The target is a histidine kinase from an unclassified Candidatus Hydrogenedentes bacterium.

Target sequence: MRELSLHLLDILENAVRAKATIIRVTILLDKASSMLVLRVEDDGPGMDLSAGQVLNPFYTTKKGKRTGLGLSLFQAAALQAGGELALDRSELGGLKVEASFLYAHVDRAPLGNIGDTIKTLAVTNPETVWICQIDGPGGAHTLILQDIMEEDPDASLFAVTEKFGKQIDAALTEASISVS

Starting minibinder: SLVDLIAEVKRNPGGGAVADRLIAYLRRASPQMRRVLRKFREKLARNPAHRHDYEIMKRELARR

Modelled complex:
């Protein structure tokens, strides 16, 4: 079973290839609904969402209107865990990809190494603004790579991105969101 | 913060108060932050509503 962080990596690579200047990753655990939500938003050109009916189960399902394999696999992982995948326009101006999962579902893939996943793309794309929002029963956190750059202007890119990844890992723990 | 400034530029194309904040930020930005800002400048170049903001960024980023 492929970790959700690897699905997230595919979605983030799409945003980078789309020349996004801002990428926002959201990891939300809503205790009341027991839903885990992974959301990626960017300010790129977006996607041609066909006919407004793409997400309607009657039409959508994968009419494959020019999406990459990564979106199909991510949707399958969400459906397997009692959730869904939605595509929409982001408030940032580009694409919003949102996948939901029943948190305790036996067939839900583990989150995996979210911090390493985001760090790896941030270190190779340091000109992009990276925002990670983590919100769970234990608390809410907003982490921005460029804030770390500003707080420590003499630090190497490697040191800044390492700190970013570690802050993401710590935030997941503090929010009470399990990576397994 | 940079993210707040970027959001404000996007919401207020050509705004005078936003322009002053943008100039002040650009003059103090570190080399790494200037790389981020150059990428944002190129995004603004594609939108005529942001021509004033683009010209400010072009001028200030060339000061080094």
């Amino acid at each position: 079973m492929r970790e959700l962080s690897l699905h997230l990596l595919d979605i983030l690579e799409n945003a980078v290839r789309a020349k996004a200047t801002i990428i926002r990753v959201t990891i939300l655990l809503d205790k009341a609904s027991s839903m885990l939500v992974l959301r990626v938003e960017d300010d790129g050109p977006g996607m041609d969402l066909s006919a407004g009916q793409v997400l309607n189960p009657f039409y959508t399902t994968k009419k494959g209107k020019r999406t990459g394999l990564g979106l199909s696999l991510f949707q399958a992982a969400a459906l397997q865990a009692g959730g869904e995948l939605a595509l929409d326009r982001s408030e940032l101006g580009g694409l919003k990809v949102e996948a939901s999962f029943l948190y305790a579902h036996v067939d839900r893939a583990p989150l995996g190494n979210i911090g390493d996943t985001i760090k790896t793309l941030a270190v190779t794309n340091p000109e992009t603004v990276w925002i990670c929002q983590i919100d769970g029963p234990g608390g809410a956190h907003t982490l921005i790579l460029q804030d770390i750059m500003e707080e420590d202007p003499d630090a190497s890119l490697f040191a800044v991105t390492e700190k970013f990844g570690k802050q993401i890992d710590a935030a997941l723990t503090e929010a009470s969101i399990s990576v397994s | 913060s940079l993210v707040d400034l970027i959001a404000e530029v996007k919401r207020n194309p050509g705004g005078g108060a936003v322009a002053d904040r943008l100039i002040a930020y650009l003059r103090r930005a570190s080399p790494q932050m200037r790389r981020v800002l150059r990428k944002f400048r190129e995004k603004l170049a594609r939108n005529p509503a942001h021509r004033h903001d683009y010209e400010i960024m072009k001028r200030e980023l060339a000061r080094r």

All structures and binding outcomes here are computed predictions, not measurements.

The starting design is the first baseline. In its third helix, Lys39 rests against the target's Thr21 and Glu127 and hydrogen-bonds to Thr128 and the Ala20 backbone, while Lys43 meets the target's Thr21 and Asp43. What do Lys39→Ser and Lys43→Pro do to binding? They are predicted to impair it greatly, leaving no reliable placement on the target. Serine is probably too short for lysine's contacts, and proline may distort the helix.

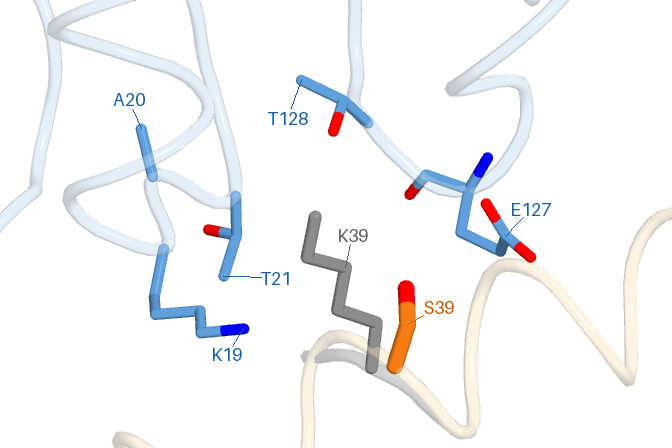
Lys39→Ser, with the old side chain in gray, the new one in orange and target residues, including Thr21, Glu127 and Thr128, in blue. Each close-up shows one of several predicted models, with close polar atoms joined by dashes; the discussion ignores those that don't recur across predictions.

The binder's Ser30, in a loop, grazes the target's Pro153, and its Arg35, in helix 3, grazes Glu127. Do Ser30→Ala and Arg35→Gly favour or disfavour binding? They strongly disfavour it in the model, and no dependable complex forms. Such faint contacts explain little, though glycine may loosen the helix.

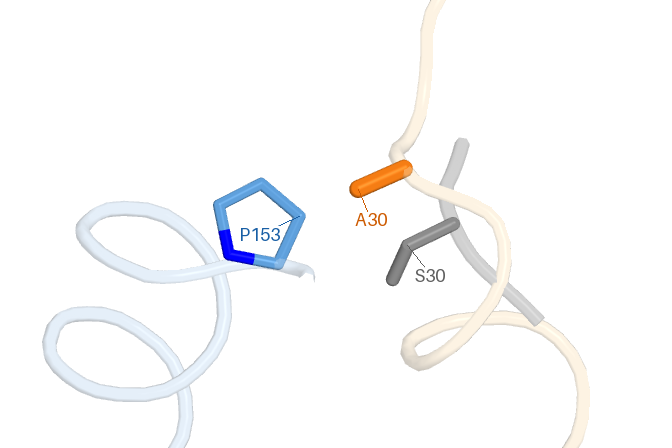
Ser30→Ala beside the target's Pro153.

The next candidate pairs Arg35→Lys with Phe40→Val, at helix 3 positions that only brush the target's Glu127 and Thr21. Would binding stay the same? No, it is predicted to decrease, and the binder's position becomes uncertain. The charge is preserved, so arginine's reach or phenylalanine's bulk may matter.

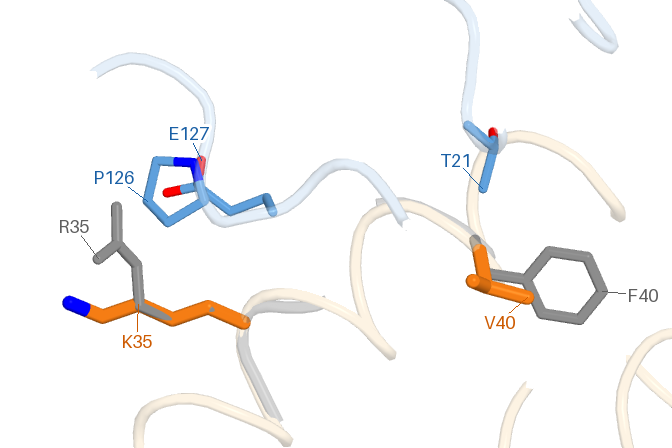
Arg35→Lys and Phe40→Val near the target's Thr21, Pro126 and Glu127.

What about Lys39→Ile alone, replacing the binder's link to the target's Ala20, Thr21, Glu127 and Thr128? Predicted binding falls sharply, with no convincing docked arrangement. Isoleucine's short, branched side chain cannot donate hydrogen bonds, which suggests that this site needs lysine's length or its charged tip.

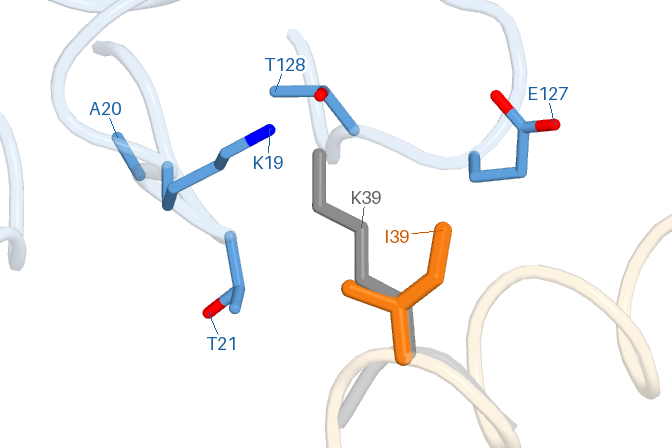
Lys39→Ile among the target's Ala20, Thr21, Glu127 and Thr128.

One helical turn away, the binder's Val36 lies against the target's Glu127. Does Val36→Glu help or hinder binding? It is expected to hinder it severely, and the model cannot place the binder with confidence. The likely cause is repulsion between neighbouring negative charges.

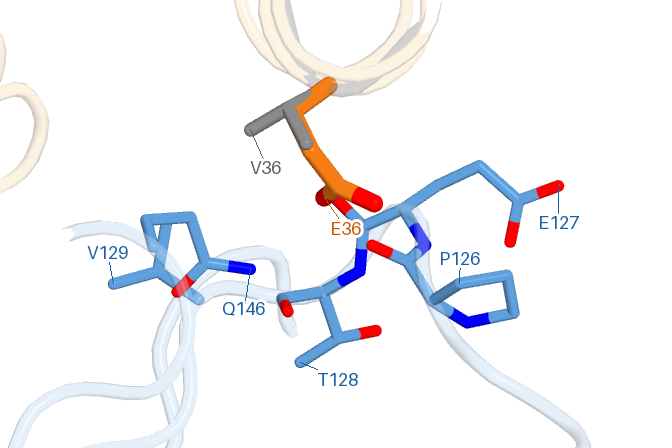
Val36→Glu near the target's Glu127 and Gln146.

In helix 1, the binder's Leu2 leans on the target's Gln146, while its loop residue Ser30 skims Pro153. If Leu2→Asn and Ser30→Tyr were the only differences, would binding hold steady? No, computed binding drops steeply, and no clear binding mode emerges. Asparagine may give up useful nonpolar packing, or tyrosine may crowd the loop.

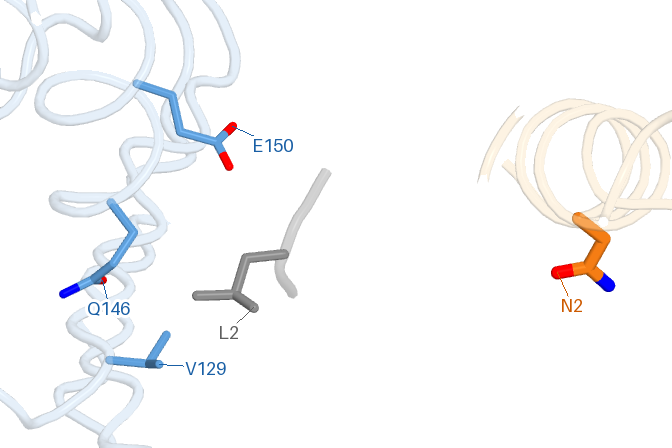
Leu2→Asn near the target's Val129, Gln146 and Glu150.

The binder's Val3, in helix 1, touches the target's Ile131 and Ile144, and its Tyr25, in helix 2, hydrogen-bonds to Glu150. How do Val3→Ile and Tyr25→Ile affect binding? They badly impair it in the prediction, leaving the complex unresolved. Losing tyrosine's hydroxyl is a plausible cause, although neither swap is tested alone.

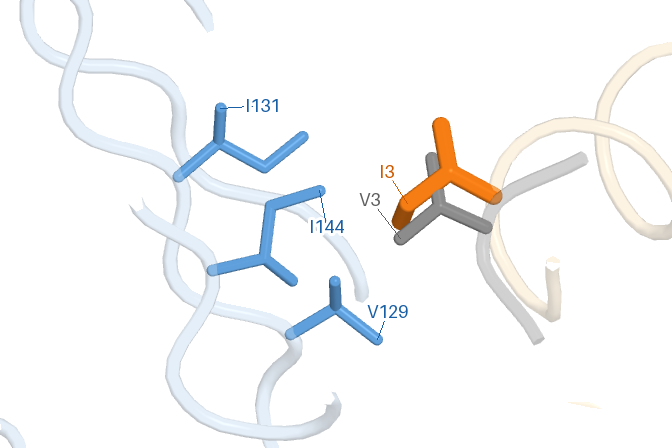
Val3→Ile facing the target's Val129, Ile131 and Ile144.

Farther along helix 1, the binder's Lys10 forms a salt bridge with the target's Asp43. Does Lys10→Arg favour or disfavour binding? It favours predicted binding, and this candidate becomes the baseline. Arginine keeps the salt bridge and adds a hydrogen bond to the backbone of the target's Leu92. Its broad guanidinium group offers several donors, which probably lets it engage both target loops at once.

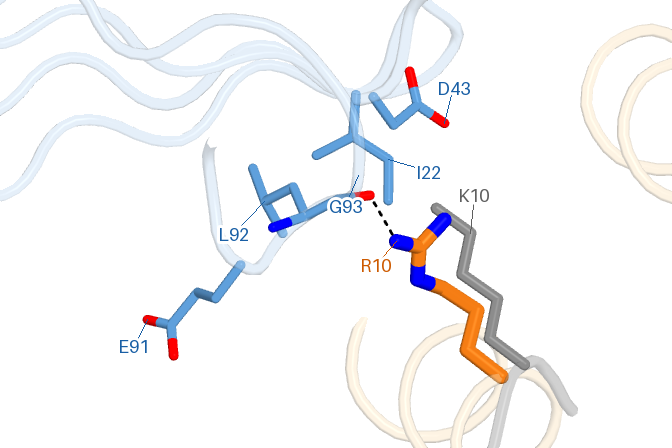
Lys10→Arg with the target's Asp43, Glu91 and Leu92.

Arg10→Phe replaces that link to the target's Asp43 and Leu92, while Lys39→Arg changes the binder residue bonded to Ala20 and Thr128. Would binding remain the same? No, it is predicted to decrease greatly, with no trustworthy fit. Phenylalanine cannot make arginine's polar bonds, and a wider tip may fit poorly at position 39. Either could be responsible.

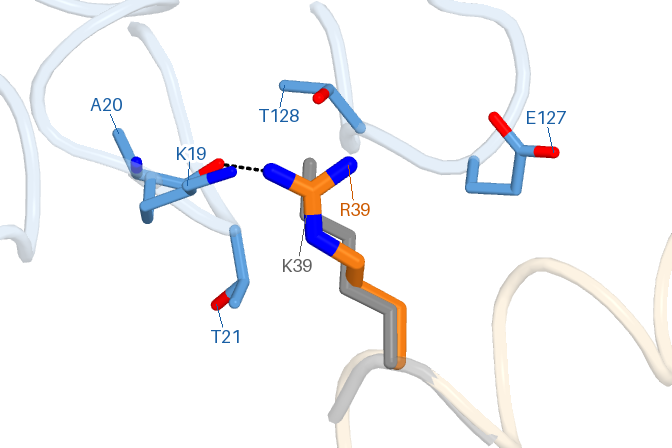
Lys39→Arg near the target's Ala20, Thr21, Glu127 and Thr128.

At the binder's amino terminus, Ser1 lightly touches the target's Asp147 and Glu150. In helix 3, Gln32 hydrogen-bonds to the backbone of the target's Ala155. What do Ser1→Arg and Gln32→Arg do to binding? They improve it in the model, and both join the baseline. Arg1 forms a salt bridge with Asp147, while Arg32 keeps the Ala155 bond and also lies against the target's Met149. Charge pairing on this acidic helix and the added packing may both contribute.

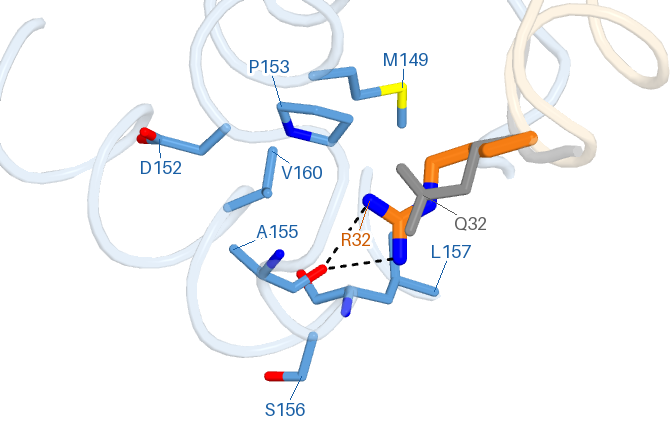
Gln32→Arg near the target's Met149, Ala155 and Leu157.

The binder's Lys43 sits against the target's Thr21 and Asp43 and hydrogen-bonds to the latter's backbone. Does Lys43→Asn help or hinder? It strongly hinders predicted binding. Asparagine retains the Thr21 contact and the backbone bond and adds a hydrogen bond to the Asp43 side chain, but no longer packs against that residue. Elsewhere, the binder's Leu2 loses a backbone hydrogen bond to the target's Glu150. These losses, or the missing positive charge, may outweigh the new bond in this setting.

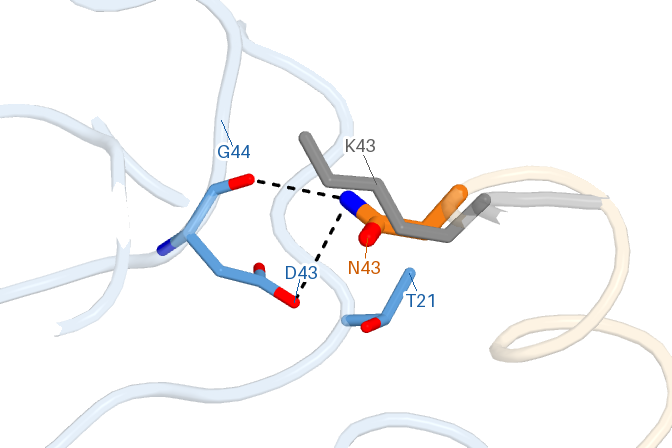
Lys43→Asn beside the target's Thr21, Asp43 and Gly44.

Suppose Lys43→Asn comes with Arg41→Gln in helix 3 and Ala62→Gly in helix 4, both at binder positions without lasting target contact. Would binding match the baseline? No, it is expected to decrease. Asn43 makes the same contacts as before, and the other two stay off the interface. The binder's Arg35 settles against the target's Glu127, but its Leu2 and Lys39 lose their hydrogen bonds to Glu150 and Ala20, which may account for the decline.

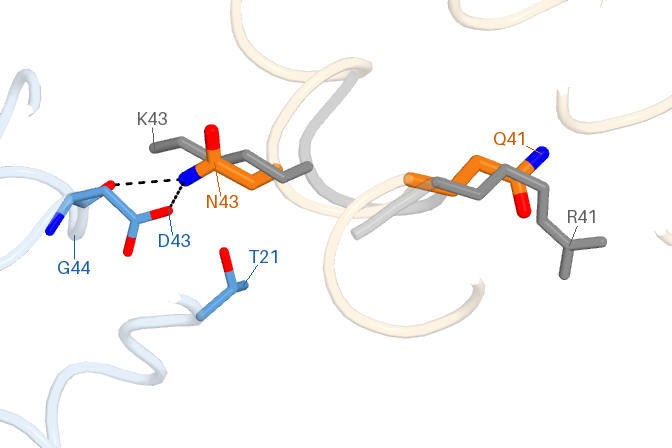
Lys43→Asn and Arg41→Gln with the target's Thr21, Asp43 and Gly44.

In the baseline, the binder's Val3 touches only the target's Ile144, Lys43 still meets Thr21 and Asp43, and Met57 in helix 4 has no regular target partner. How do Val3→Tyr, Lys43→Asn and Met57→Leu affect binding? They are predicted to improve it, and all three are carried forward.

Tyr3 spreads across the target's Ile22, Val129, Ile131 and Ile144, a hydrophobic patch on its strands. Asn43 again hydrogen-bonds to Asp43. The binder's Arg46 now reaches the Asp43 backbone and its Arg1 packs against Asp147, although Lys39 loses its bond to Ala20. Since Lys43→Asn fares poorly alone, the ring's fuller coverage of the patch is the likeliest source of the gain, but no candidate isolates it.

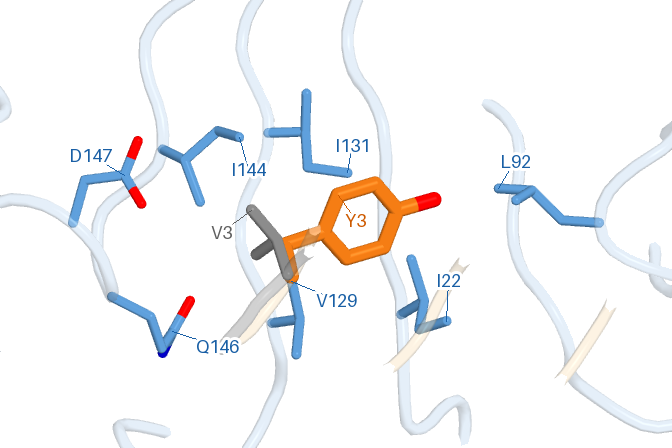
Val3→Tyr facing the target's Ile22, Val129, Ile131 and Ile144.

The binder's Met33, in helix 3, nestles against Gln146, Met149 and Glu150 on a target helix, and its Asn43 bonds to Asp43. Do Met33→Val and Asn43→Arg favour or disfavour binding? They heavily disfavour it in the model, which finds no secure placement. Valine may be too short to fill methionine's space, or arginine too bulky at position 43 despite its suitable charge.

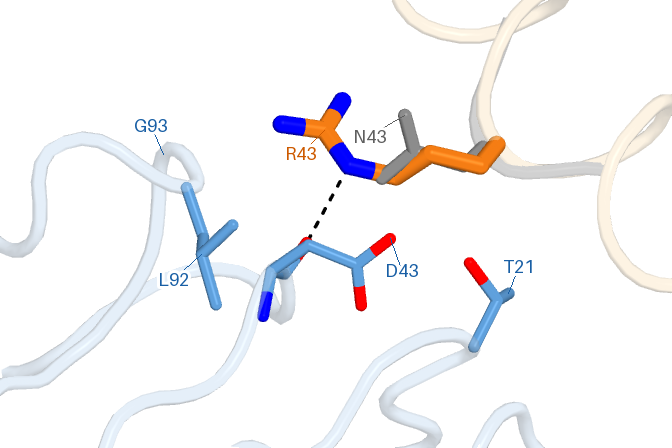
Asn43→Arg near the target's Thr21, Asp43 and Leu92.

The binder's Arg32 contacts the target's Met149 and Ala155, next to where Met33 meets the target helix. With Arg32→His and Met33→Ile, would binding be unchanged? No, computed binding decreases. His32 keeps both partners and adds the target's Leu157, and Ile33 keeps all of methionine's. Elsewhere, the binder's Arg10 shifts from the target's Glu91 and Leu92 toward Ile22 and Asp43, Lys39 regains its Ala20 bond, and Arg35 loses a salt bridge with Glu127. These mixed changes give no clear explanation, though less positive charge near an acidic surface may count.

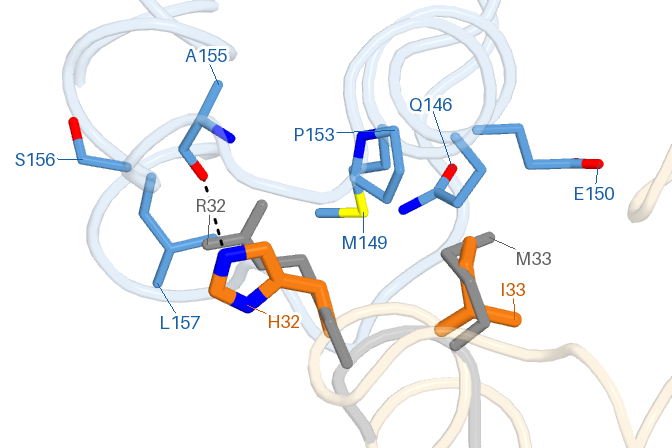
Arg32→His and Met33→Ile near the target's Gln146, Met149, Glu150, Ala155 and Leu157.

What about Arg32→Ala, at that same Met149 and Ala155 site, together with Val36→Ile, where the binder now touches the target's Glu127 and Gln146? Predicted binding is much weaker. Ile36 keeps valine's partners, but Ala32 makes no lasting contact, and the binder's Arg10 loses a hydrogen bond to the target's Glu91 backbone. The lost reach at position 32 is a likely cause, though isoleucine's extra bulk cannot be excluded.

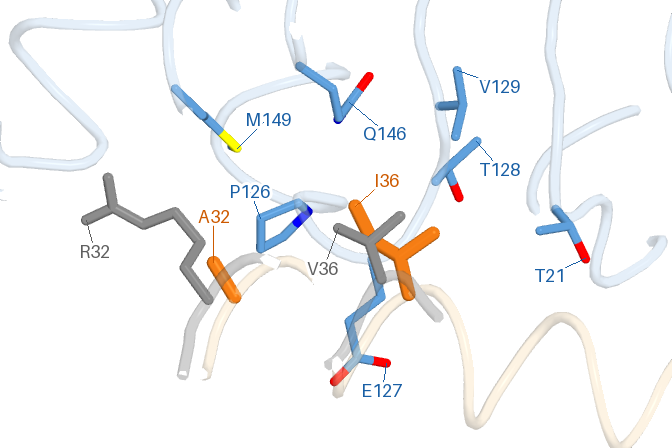
Val36→Ile and Arg32→Ala with the target's Glu127, Gln146 and Met149.

In the current baseline, the binder's Arg10 lies along the target's Leu92 and hydrogen-bonds to the backbones of Glu91 and Leu92. Does Arg10→Tyr help or hinder binding? It is predicted to hinder it greatly. Tyrosine leaves that loop to rest on the target's Ile22 and Asp43, hydrogen-bonding to the latter. The binder's Ile6 also meets Ile22, while its Tyr3 loses touch with Val129. The new contacts apparently cannot replace arginine's charge and its hold on the loop.

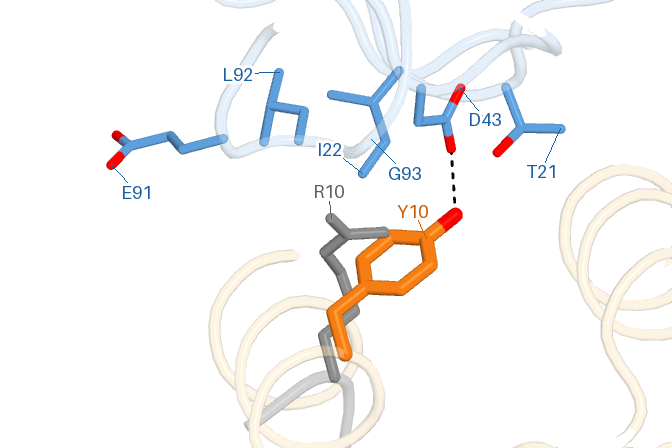
Arg10→Tyr among the target's Ile22, Asp43, Glu91 and Leu92.

The binder's Tyr3 covers the target's hydrophobic patch, and its Arg35 forms a salt bridge with Glu127. Would binding stay the same with Tyr3→Lys and Arg35→Lys? No, it is expected to fall steeply, and the binder has no well-defined seat. Burying a charge among nonpolar side chains is probably costly, and the shorter Lys35 may pair less well with Glu127.

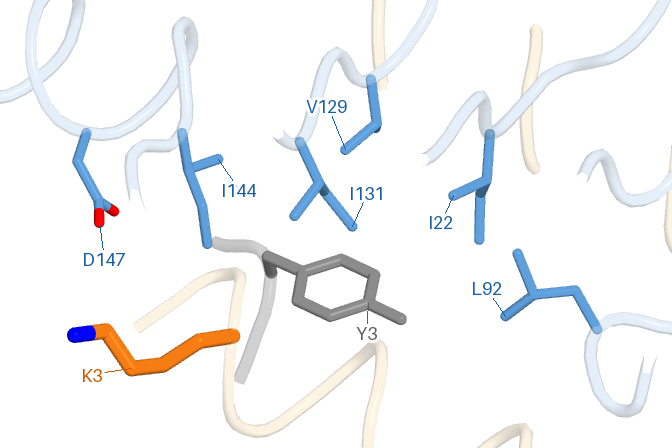
Tyr3→Lys facing the target's Ile22, Val129, Ile131 and Ile144.

The best design overall carries Ser1→Arg, Val3→Tyr, Lys10→Arg, Gln32→Arg, Lys43→Asn and Met57→Leu. It is predicted to bind far better than the starting design, through a confidently modelled interface.

Final sequence: RLYDLIAEVRRNPGGGAVADRLIAYLRRASPRMRRVLRKFRENLARNPAHRHDYEILKRELARR

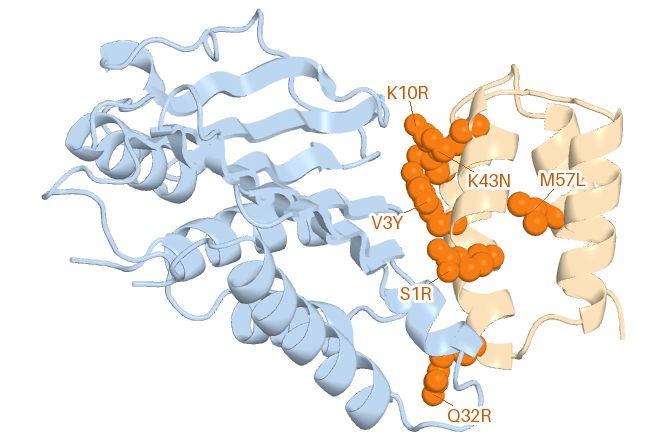
The whole final complex, with the target in pale blue, the binder in pale orange and the side chains that differ from the start as orange spheres.

Against this target, the predictions favour a binder that covers the hydrophobic strand patch and offers long, positive side chains to the acidic surface around it. Near the binder's amino terminus, that means Tyr3 on the patch, Leu2 against the target's Gln146, Arg1 paired with Asp147, and Arg10 bonded to the backbone of Glu91 and Leu92. Only Arg10 shows its benefit as a single swap. In helix 2, Tyr25 supplies a hydrogen bond to the target's Glu150.

Along the binder's helix 3, the predictions favour the long Arg32 and Met33 against the target's Met149, Arg35 and a small, uncharged Val36 beside Glu127, and Lys39 reaching Thr128. The binder's Asn43 and Arg46 hydrogen-bond to the target's Asp43, but asparagine comes out ahead only alongside Tyr3 and Leu57.

The single swaps argue against an acid at binder position 36, isoleucine at 39 and tyrosine at 10. Less directly, the combined swaps argue against a charge on the hydrophobic patch, shorter side chains at 32, 33 and 35, and proline or glycine within helix 3.